# An Antibody Fv and a Copia-like N-terminal Domain

The target is the Retrotransposon Copia-like N-terminal domain-containing protein from Mesangiospermae, possibly shown here as a single domain.

Target sequence: MAMSGAKFEVVKFNGEGNFGLWQTRVKDLLAQQGILKALQSTKPASMEDEDWEELQQRATGTIRLCLADDIMYHVMDLTSPREIWSKLESQFMS

Starting design, an antibody Fv with VH and VL each numbered sequentially: VH: EVQLVQSGAEVKKPGASVKVSCKASGYTFTNHAMSWVRQAPGQRLEWMGYIIPKSGKTKYNEKFTGRVTITRDTSASTAYMELSSLRSEDTAVYYCAREPNSSSSDDFDYEIYWGQGTLVTVSS VL: DIQMTQSPSSLSASVGDRVTITCRASQDIEEALNWYQQKPGKAPKLLLYYAKVLASGVPSRFSGSGSGTDYTLTISSLQPEDFATYFCQQDYDDSWTFGGGTKVEIK

Structure prediction before any mutation:
């Protein structure tokens, strides 16, 4: 099935419920937006630094929109999607 | 419409060089890296390298380092791949492929467009 | 180098069959995996990216799954136009490597 015209919602993570399922849904959203690569540990060498920074900013914005306010405050000072992702994993993955 | 149009088929002798062109249209040429990939008869696709057209920076598959040179002419929206010291095992179809994701777009579409391929035959 | 191992190398199937093709990466590629269809004499055509997102204009009978090192392409009901070679490609470190391909032939 083509995803064109399909809509889905990601419930904001509030520190409760299934963190792994939330992660999967956010990854699906980033993939649908074409920016899942922003979560990689290293910048693709074919990408200019400025391009990578913009990709990072868009992915960070998407991730933050998927967080409830009280969770959002824990990651507000982090500058990359990978840092936010790792922080949330360290706190909520068990 | 994004199009990548490659130069025509070539027949070369061992030891010669070949230069294949790939003319891009339908997008801003400098916004996407361009990869070169070859496919020998009955073989898997094999990545040769890429060029970042904005800067001219390249990366090569080490298998081809020393024999492959990838260049571009931004005013002609054209990328080039030159392979030197040709051998019979270099007989293949050579493709250009536009890498996805552009930083200068409002939408980071993941699209990979391929040229039609250029057959290079190396024979005595 | 990230190596991609694809199986089977070929298969025979009938129209309407469910077809499954697998691809294994030599390391975690974080779902940076593409699937292509290639017909003789033609350039590859992108089917899926990020392991499971359909490329534009690709029919919904194509689907992808997997994570980490193990990935699967499924054609839920094979159509006459689906007889072709399929291969995976990692786009994790942008030194692209490709699977060996799976030729899908009419039984």

The structures and binding effects described here were computed, not measured, and should not be read as experimental findings.

## CDR-H2, CDR-H3 and the target's S46 loop

Trial 1 carried VH I52L/E99M. For this binder, the pair was predicted to be binding-neutral, and the running best stayed as it was. VH I52, in CDR-H2, had packed against the target's S46. L52 kept that contact and reached E48 as well. In CDR-H3, VH E99 had hydrogen-bonded to S46, whereas M99 made only slight contact there. VH F108 also lost its packing on the target's R58, while the backbone of VH S55 gained a hydrogen bond to E48. Leucine is about as greasy and bulky as isoleucine, which may be why the first exchange cost little, though the two substitutions were not separated.

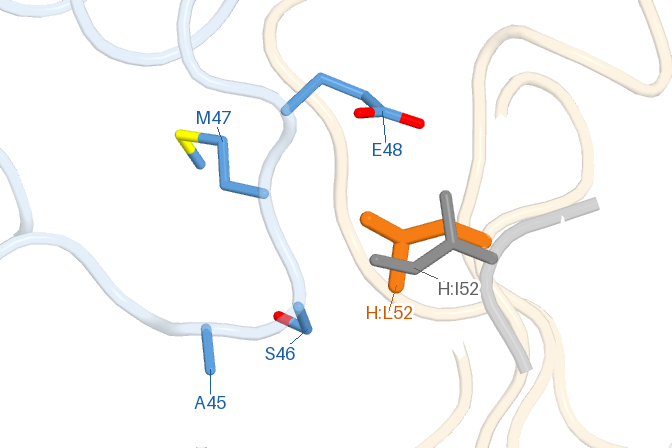
VH I52L beside the target's A45, S46, M47 and E48, with the old side chain in gray, the new one in orange and the target's residues in blue. Dashes in these pictures mark polar contacts in a single prediction; the text follows the consensus of the predictions, so the two can differ.

Trial 2 carried VH Y50S and VL Y49M. From what the model said, the combination likely diminished binding, and by a large margin, so it was not carried forward. VH Y50, in CDR-H2, had packed against the target's S46. VL Y49, a framework residue, had only grazed A31 and Q32. The altered complex could not be placed with confidence, so its new contacts cannot be read. One plausible factor is that serine has far less side chain than tyrosine to lay against S46, but VL Y49M changed at the same time.

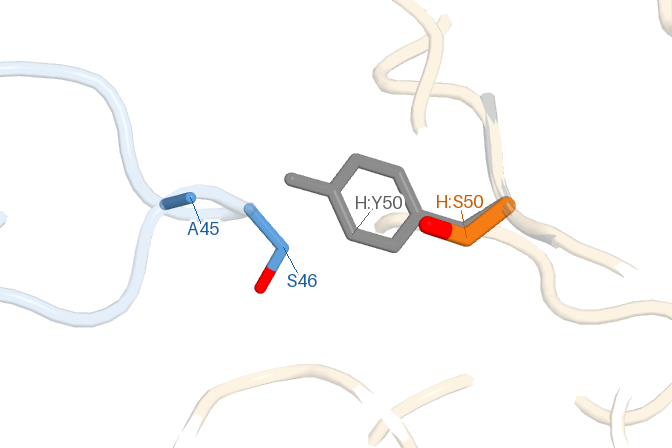
VH Y50S, with the variant laid onto the earlier design's pose, near the target's A45 and S46.

## The CDR-H3 loop and the light chain's first acid

Trial 3 carried VH N101Y/D107S and VL E30Y. The set was predicted to be strongly unfavorable for binding, and the running best was kept. Before the change, VH N101 had made slight contact with the target's M47, and VH D107 had no steady contact at all. VL E30, in CDR-L1, had formed a salt bridge with R82. No reliable arrangement emerged for the variant. Tyrosine carries no negative charge with which to answer the target's arginine, so the loss of that salt bridge may have contributed. The blame cannot be divided among the three.

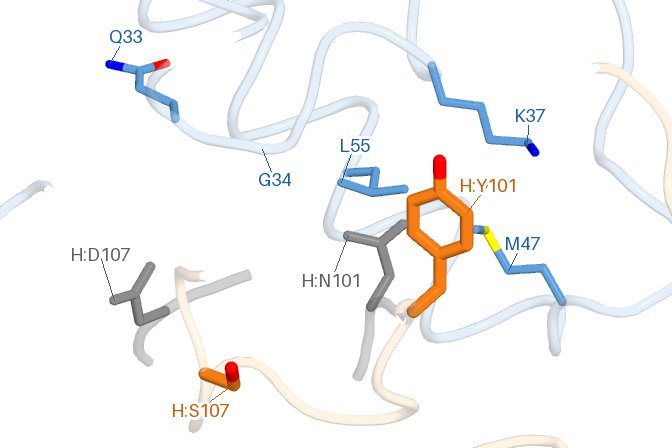
VH N101Y and D107S, with the target's Q33, G34, K37, M47 and L55.

Trial 4 carried VH D106Y/F108G. Here is what the pair did to this binder, as modelled: it kept affinity about the same, and the running best was unchanged. VH F108, in CDR-H3, had packed against the target's I35, E54, L55 and R58. G108 was left with slight contacts to Q33, G34 and R58. VH D106 had made no steady contact, but Y106 packed on R58 and its backbone hydrogen-bonded to the same residue. The new aromatic side chain may have made up for the one removed, an inference that rests on the two having changed together.

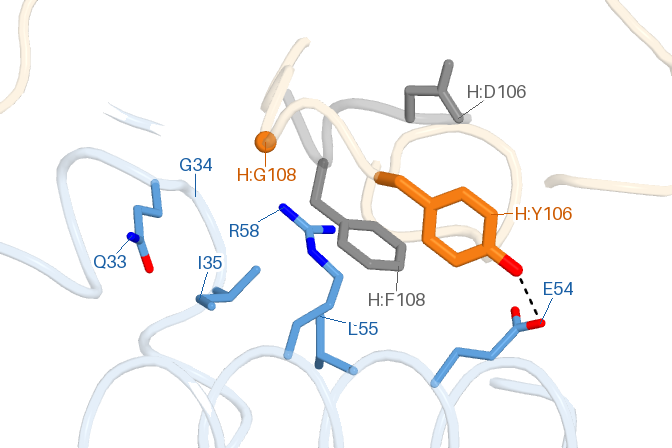
VH F108G and D106Y, with the target's Q33, G34, I35, E54, L55 and R58.

## CDR-L1 at K37 and the end of CDR-H3

Trial 5 carried VH Y110N and VL A32D. For the binder carrying them, the association with the target was predicted to be strongly favored over the running best, and this variant took its place. VH Y110, late in CDR-H3, had made no steady contact. N110 packed on the target's G34, and its side chain hydrogen-bonded to the G34 backbone. VL A32, in CDR-L1, had scarcely met Q40. D32 formed a salt bridge with K37 and a hydrogen bond to Q40. There were costs nearby: VL D91 lost its own salt bridge with K37, and the backbone of VL Y92 lost a hydrogen bond to Q40. An acid suits a lysine by charge, which may be part of the gain, but the share owed to each substitution is unknown.

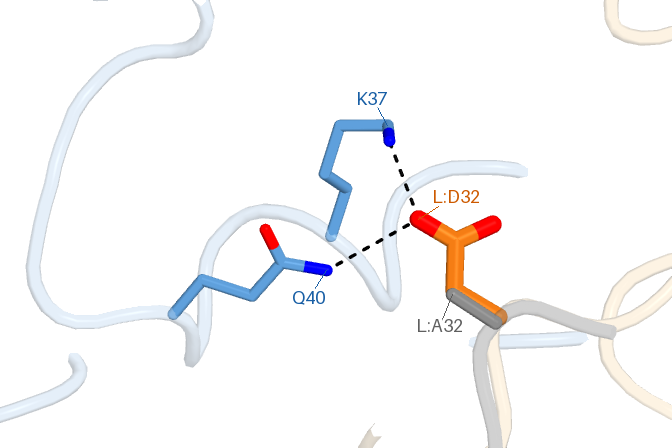
VL A32D, with the target's K37 and Q40.

Trial 6 carried VH S102V and VL V53Y on this new background. For this binder, the pair was predicted to hinder binding severely, and it was dropped. VH S102, in CDR-H3, had lightly touched S46, M47, E48 and D51 of the target, while V102 packed on L55. VL V53, in CDR-L2, had packed on A31 and Q32. Y53 packed on D28, A31 and L36 and hydrogen-bonded to D28. VL E30 also gained hydrogen bonds to S41, and VH F108 gained packing on G34. Against these, VH N110 lost its bond to the G34 backbone, the backbone of VH S103 lost one to D51, and VH F108 no longer packed on E54. With contacts both won and lost, the modelled interface does not clearly explain so large a drop.

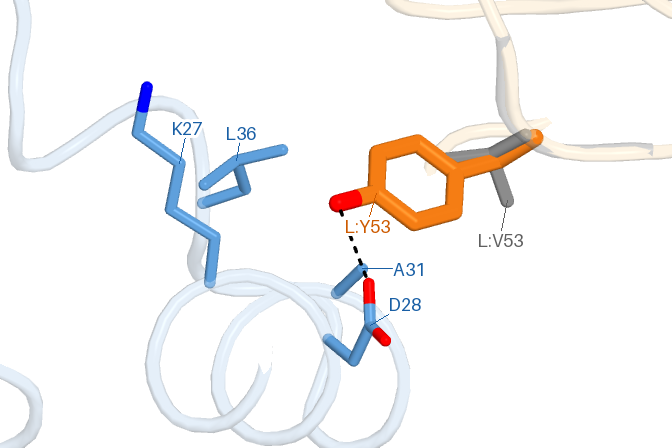
VL V53Y, with the old binder laid onto the new pose, beside the target's K27, D28, A31 and L36.

## CDR-L2 and the tyrosine at VL 50

Trial 7 carried VH A33G/F108L and VL Y50L. From what the model said, the three together likely diminished binding by a wide margin, and none was kept. VL Y50, in CDR-L2, had packed on the target's A31, G34, L36 and K37, while its side chain hydrogen-bonded to the K37 backbone. VH F108 had packed on I35, E54, L55 and R58, and VH A33, in CDR-H1, had lightly touched S46. The variant's pose was too uncertain to interpret. Leucine can pack but cannot form a side-chain hydrogen bond, a possible reason VL Y50L suited this spot poorly, though VH F108L and A33G remain equally open to suspicion.

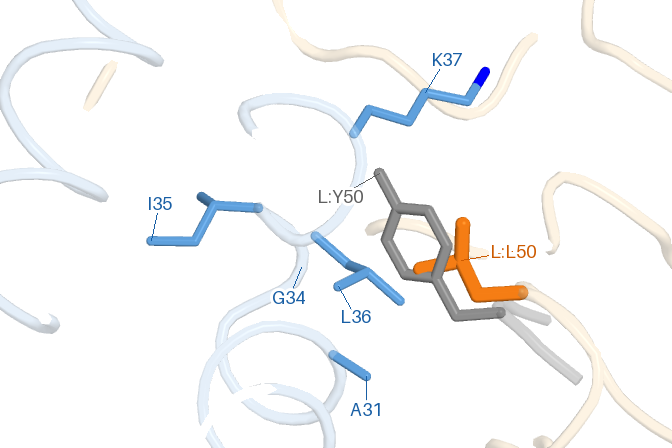
VL Y50L, with the target's A31, G34, I35, L36 and K37.

Trial 8 carried VL D32S/Y50S. The pair was predicted to be highly unfavorable for binding, so the running best stood. S32 kept hydrogen bonds to the target's K37 and Q40 but, being uncharged, gave up the salt bridge with K37. VL D91 recovered its own salt bridge to that lysine. S50 retained only a faint contact with L36. Elsewhere, VL E30 gained hydrogen bonds to S41, while VL D94 lost its bond to the A45 backbone, VL V53 its packing on Q32, and the backbone of VH S103 its bond to D51. Serine is probably too small to replace the broad contact of tyrosine at VL 50, but VL D32S may also have hurt.

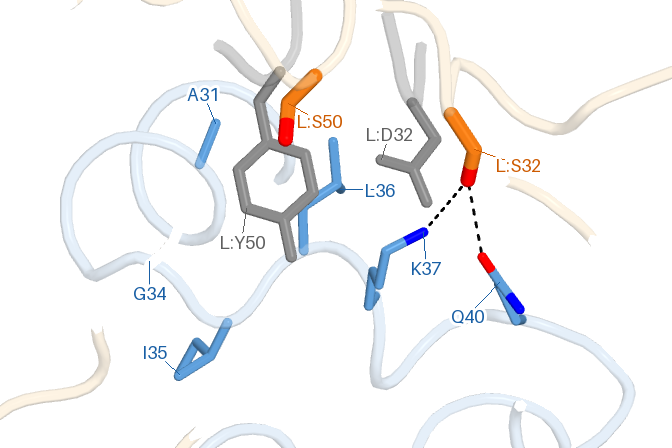
VL Y50S and D32S, with the target's A31, G34, I35, L36, K37 and Q40.

## The edges of CDR-H2, CDR-H3 and CDR-L2

Trial 9 carried VH S55N and VL Y49H. Here is what they did to this binder in the prediction: they lowered affinity, and the running best was retained. VH S55, in CDR-H2, had made a slight contact with the target's E48, and N55 did no more. VL Y49 had grazed A31, and H49 made no steady contact. The backbone of VH S103 also lost its hydrogen bond to D51. These are small changes, and they leave the plain decline largely unexplained.

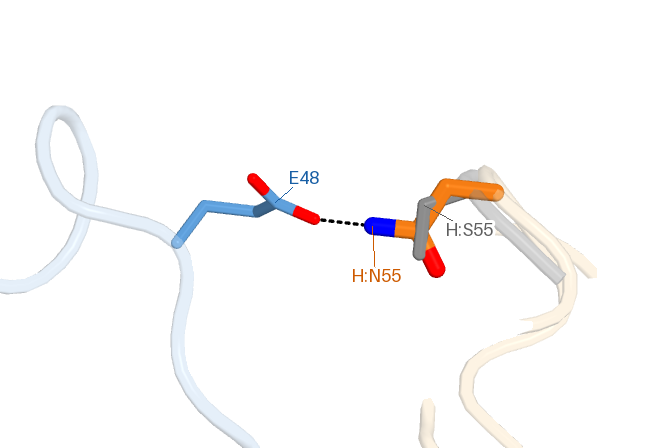
VH S55N beside the target's E48.

Trial 10 carried VH I52G/S55N/N110F. For the binder carrying this set, the association was predicted to be disfavored relative to the running best, which was kept. VH I52 had packed on the target's S46, and G52 made no steady contact. N55 again did little more than touch E48. F110 lost both the packing on G34 and the hydrogen bond to its backbone. Some contact shifted to neighbors: VH P53 packed on S46 and E48, and the backbone of VH K54 hydrogen-bonded to E48. Glycine has no side chain to pack, which may account for part of the loss.

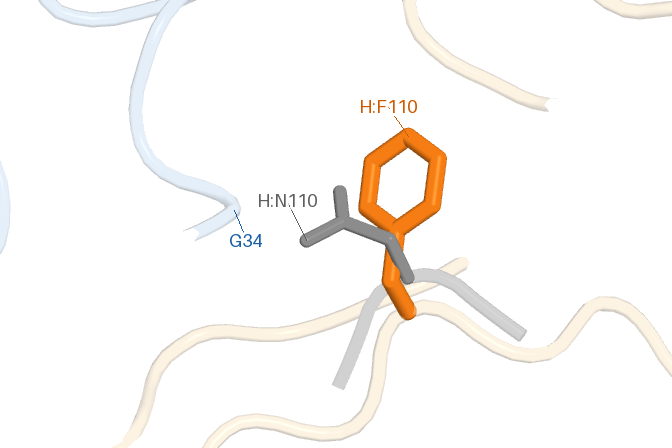
VH N110F beside the target's G34.

Trial 11 carried VL Y49W/Y92R. For this binder, the pair was predicted to hinder binding, and it was not adopted. W49 packed on the target's A31 and L36, more than Y49 had managed. VL Y92, in CDR-L3, had packed on Q40, while R92 instead hydrogen-bonded to S41 and T42. VL D91 gained a salt bridge with K37, and the backbone of VH S103 lost its bond to D51. The contacts, several of them gains, do not account for the result.

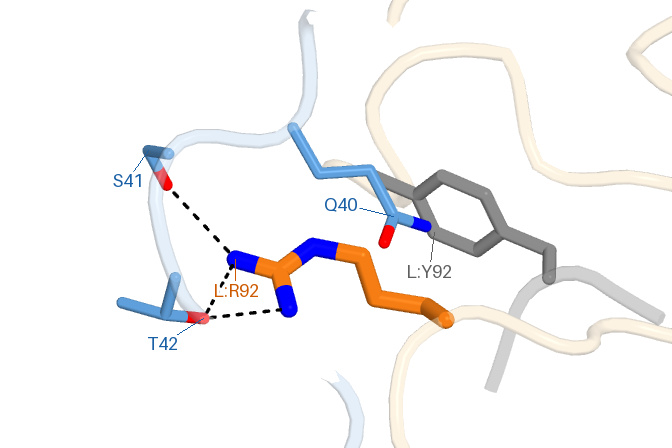
VL Y92R, with the target's Q40, S41 and T42.

## Charge along E48, E50 and E54

Trial 12 carried VH I52D/S102V/S104L. From what the model said, the trio likely diminished binding greatly, and the running best remained. D52 lost the packing of I52 on the target's S46 and sat near E48, a residue of like charge. V102 packed on M47. L104 packed on E50 and E54 while keeping the backbone hydrogen bond that S104 had made to D51. VL D94 gained a hydrogen bond to S46, and VH F108 lost its packing on E54. Repulsion between two acids is a reasonable suspect, although three substitutions share the outcome.

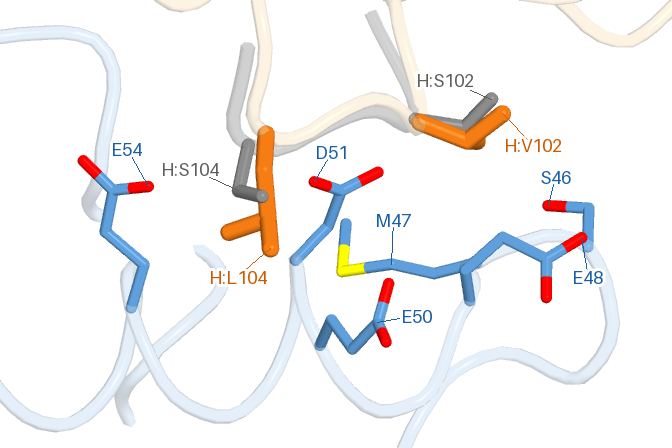
VH S102V and S104L, with the target's S46, M47, E48, E50, D51 and E54.

Trial 13 carried VL Y50H/D94N. The pair was predicted to be very unfavorable for binding, and it was set aside. H50 still packed on the target's A31, G34 and L36 but lost both the packing on K37 and the hydrogen bond to its backbone. VL D94, in CDR-L3, had packed on A45 and hydrogen-bonded to the backbones of A45 and S46. N94 packed on P44 and hydrogen-bonded to S46. The backbone of VH S103 lost its bond to D51. Histidine is smaller than tyrosine, which may explain its shorter reach, but VL D94N was altered too.

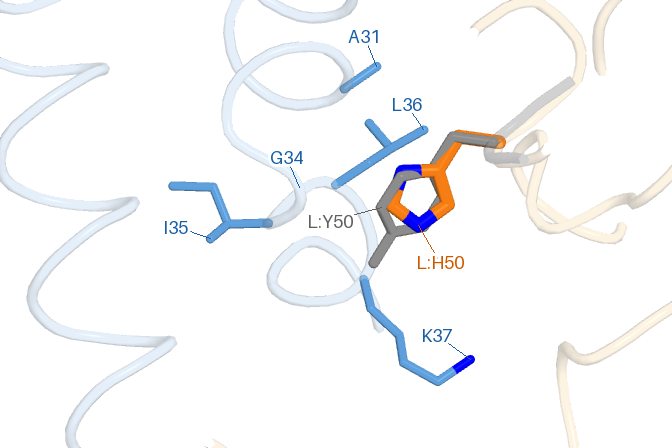
VL Y50H, with the target's A31, G34, I35, L36 and K37.

Trial 14 carried VH Y50L/I52K. Here is what the pair did to this binder, as predicted: it raised affinity, and it became the running best. L50 still packed on the target's S46. K52 packed on A45, S46, M47 and E48, and its side chain hydrogen-bonded to the backbones of A45 and M47, despite sitting near the like-charged K43. VH A33 gained packing on S46, and VH K54 gained packing on E48 and a salt bridge with E50. The backbone of VH S103 lost its bond to D51, and VH F108 its packing on E54. Lysine's positive charge probably suits the neighborhood of E48, though the effect of K52 was not isolated from that of L50.

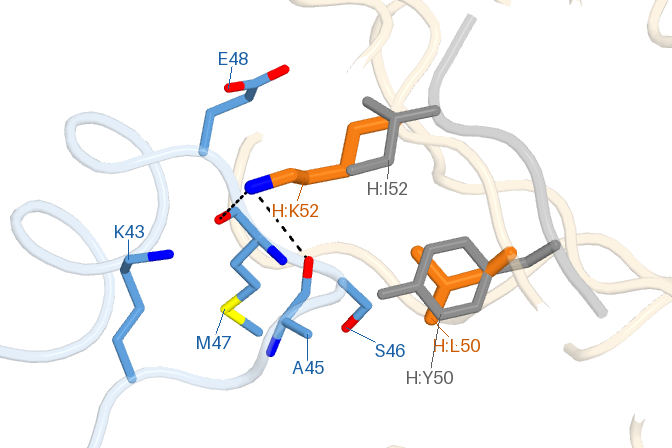
VH I52K and Y50L, with the target's K43, A45, S46, M47 and E48.

## CDR-H3 against D51, E54 and L55

Trial 15 carried VH H32Y/S103T/N110Y. For the binder carrying them, the association was predicted to be favored over the running best, and all three were carried forward. Neither H32 nor Y32, in CDR-H1, made steady contact. VH S103 had barely met the target's D51, while T103 hydrogen-bonded to D51 and packed on D51, E54 and L55. Y110 kept packing on G34 but lost the hydrogen bond of N110. VH S102 bonded to the G34 backbone through its side chain and to R58 through its own backbone, and VH E99 bonded to S46. VH K54 lost packing on E48, VH S102 on L55, and VH F108 on I35. Threonine keeps serine's hydroxyl and adds a methyl group, a likely aid to packing, but the gain belongs to the set.

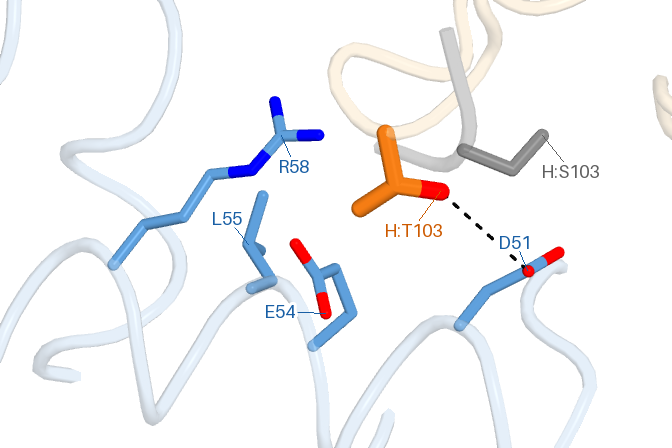
VH S103T, with the target's D51, E54, L55 and R58.

## The whole interface

The variant from trial 15 was the overall best, predicted to bind far better than the starting design. It differed from the start by VH H32Y/Y50L/I52K/S103T and VL A32D; VH 110 had returned to tyrosine.

Final design: VH: EVQLVQSGAEVKKPGASVKVSCKASGYTFTNYAMSWVRQAPGQRLEWMGLIKPKSGKTKYNEKFTGRVTITRDTSASTAYMELSSLRSEDTAVYYCAREPNSTSSDDFDYEIYWGQGTLVTVSS VL: DIQMTQSPSSLSASVGDRVTITCRASQDIEEDLNWYQQKPGKAPKLLLYYAKVLASGVPSRFSGSGSGTDYTLTISSLQPEDFATYFCQQDYDDSWTFGGGTKVEIK

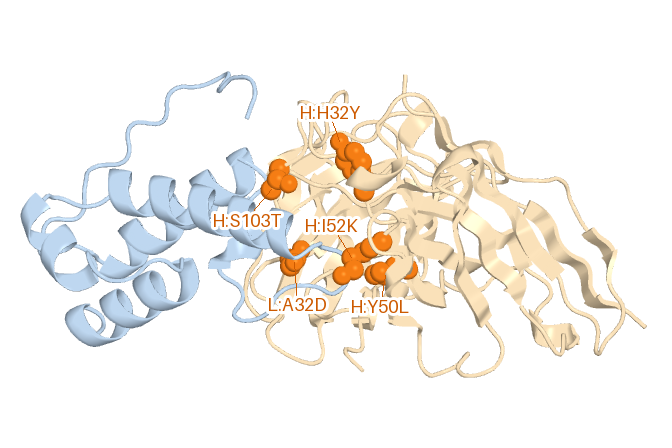
The whole final complex, with the target in pale blue, the binder in pale orange and the side chains that differ from the start as orange spheres.

## What this target wants from a binder

The predictions favor a light chain rich in acids facing the target's basic residues: VL E30 toward R82, E31 toward K27, and D32 and D91 toward K37. VL K52 answers the acidic D28. Amid these charges, VL 50 appears to want tyrosine, which both packs and hydrogen-bonds. Leucine, serine and histidine all came out far worse there, though always alongside other substitutions.

On the heavy chain, the predictions favor a side chain with some bulk at VH 50, against S46, and a long, positively charged one at VH 52, near E48. Leucine at VH 52 was roughly neutral, while glycine and aspartate appeared in weaker combinations, so a missing side chain or an added acid is best avoided. VH K54 complements E50, and threonine at VH 103 appears to suit D51, E54 and L55.

Other lessons are looser. Both sets containing VH S102V fared far worse, and both containing VH S55N fared worse, so keeping serine at each is the cautious choice. VH 110 tolerated asparagine and tyrosine in improved designs, while phenylalanine appeared only in a weaker one. VH F108 was replaced by glycine without a predicted penalty when D106Y came with it, so its importance remains open. More contacts did not always mean stronger predicted binding, and single substitutions would be needed to assign credit with confidence.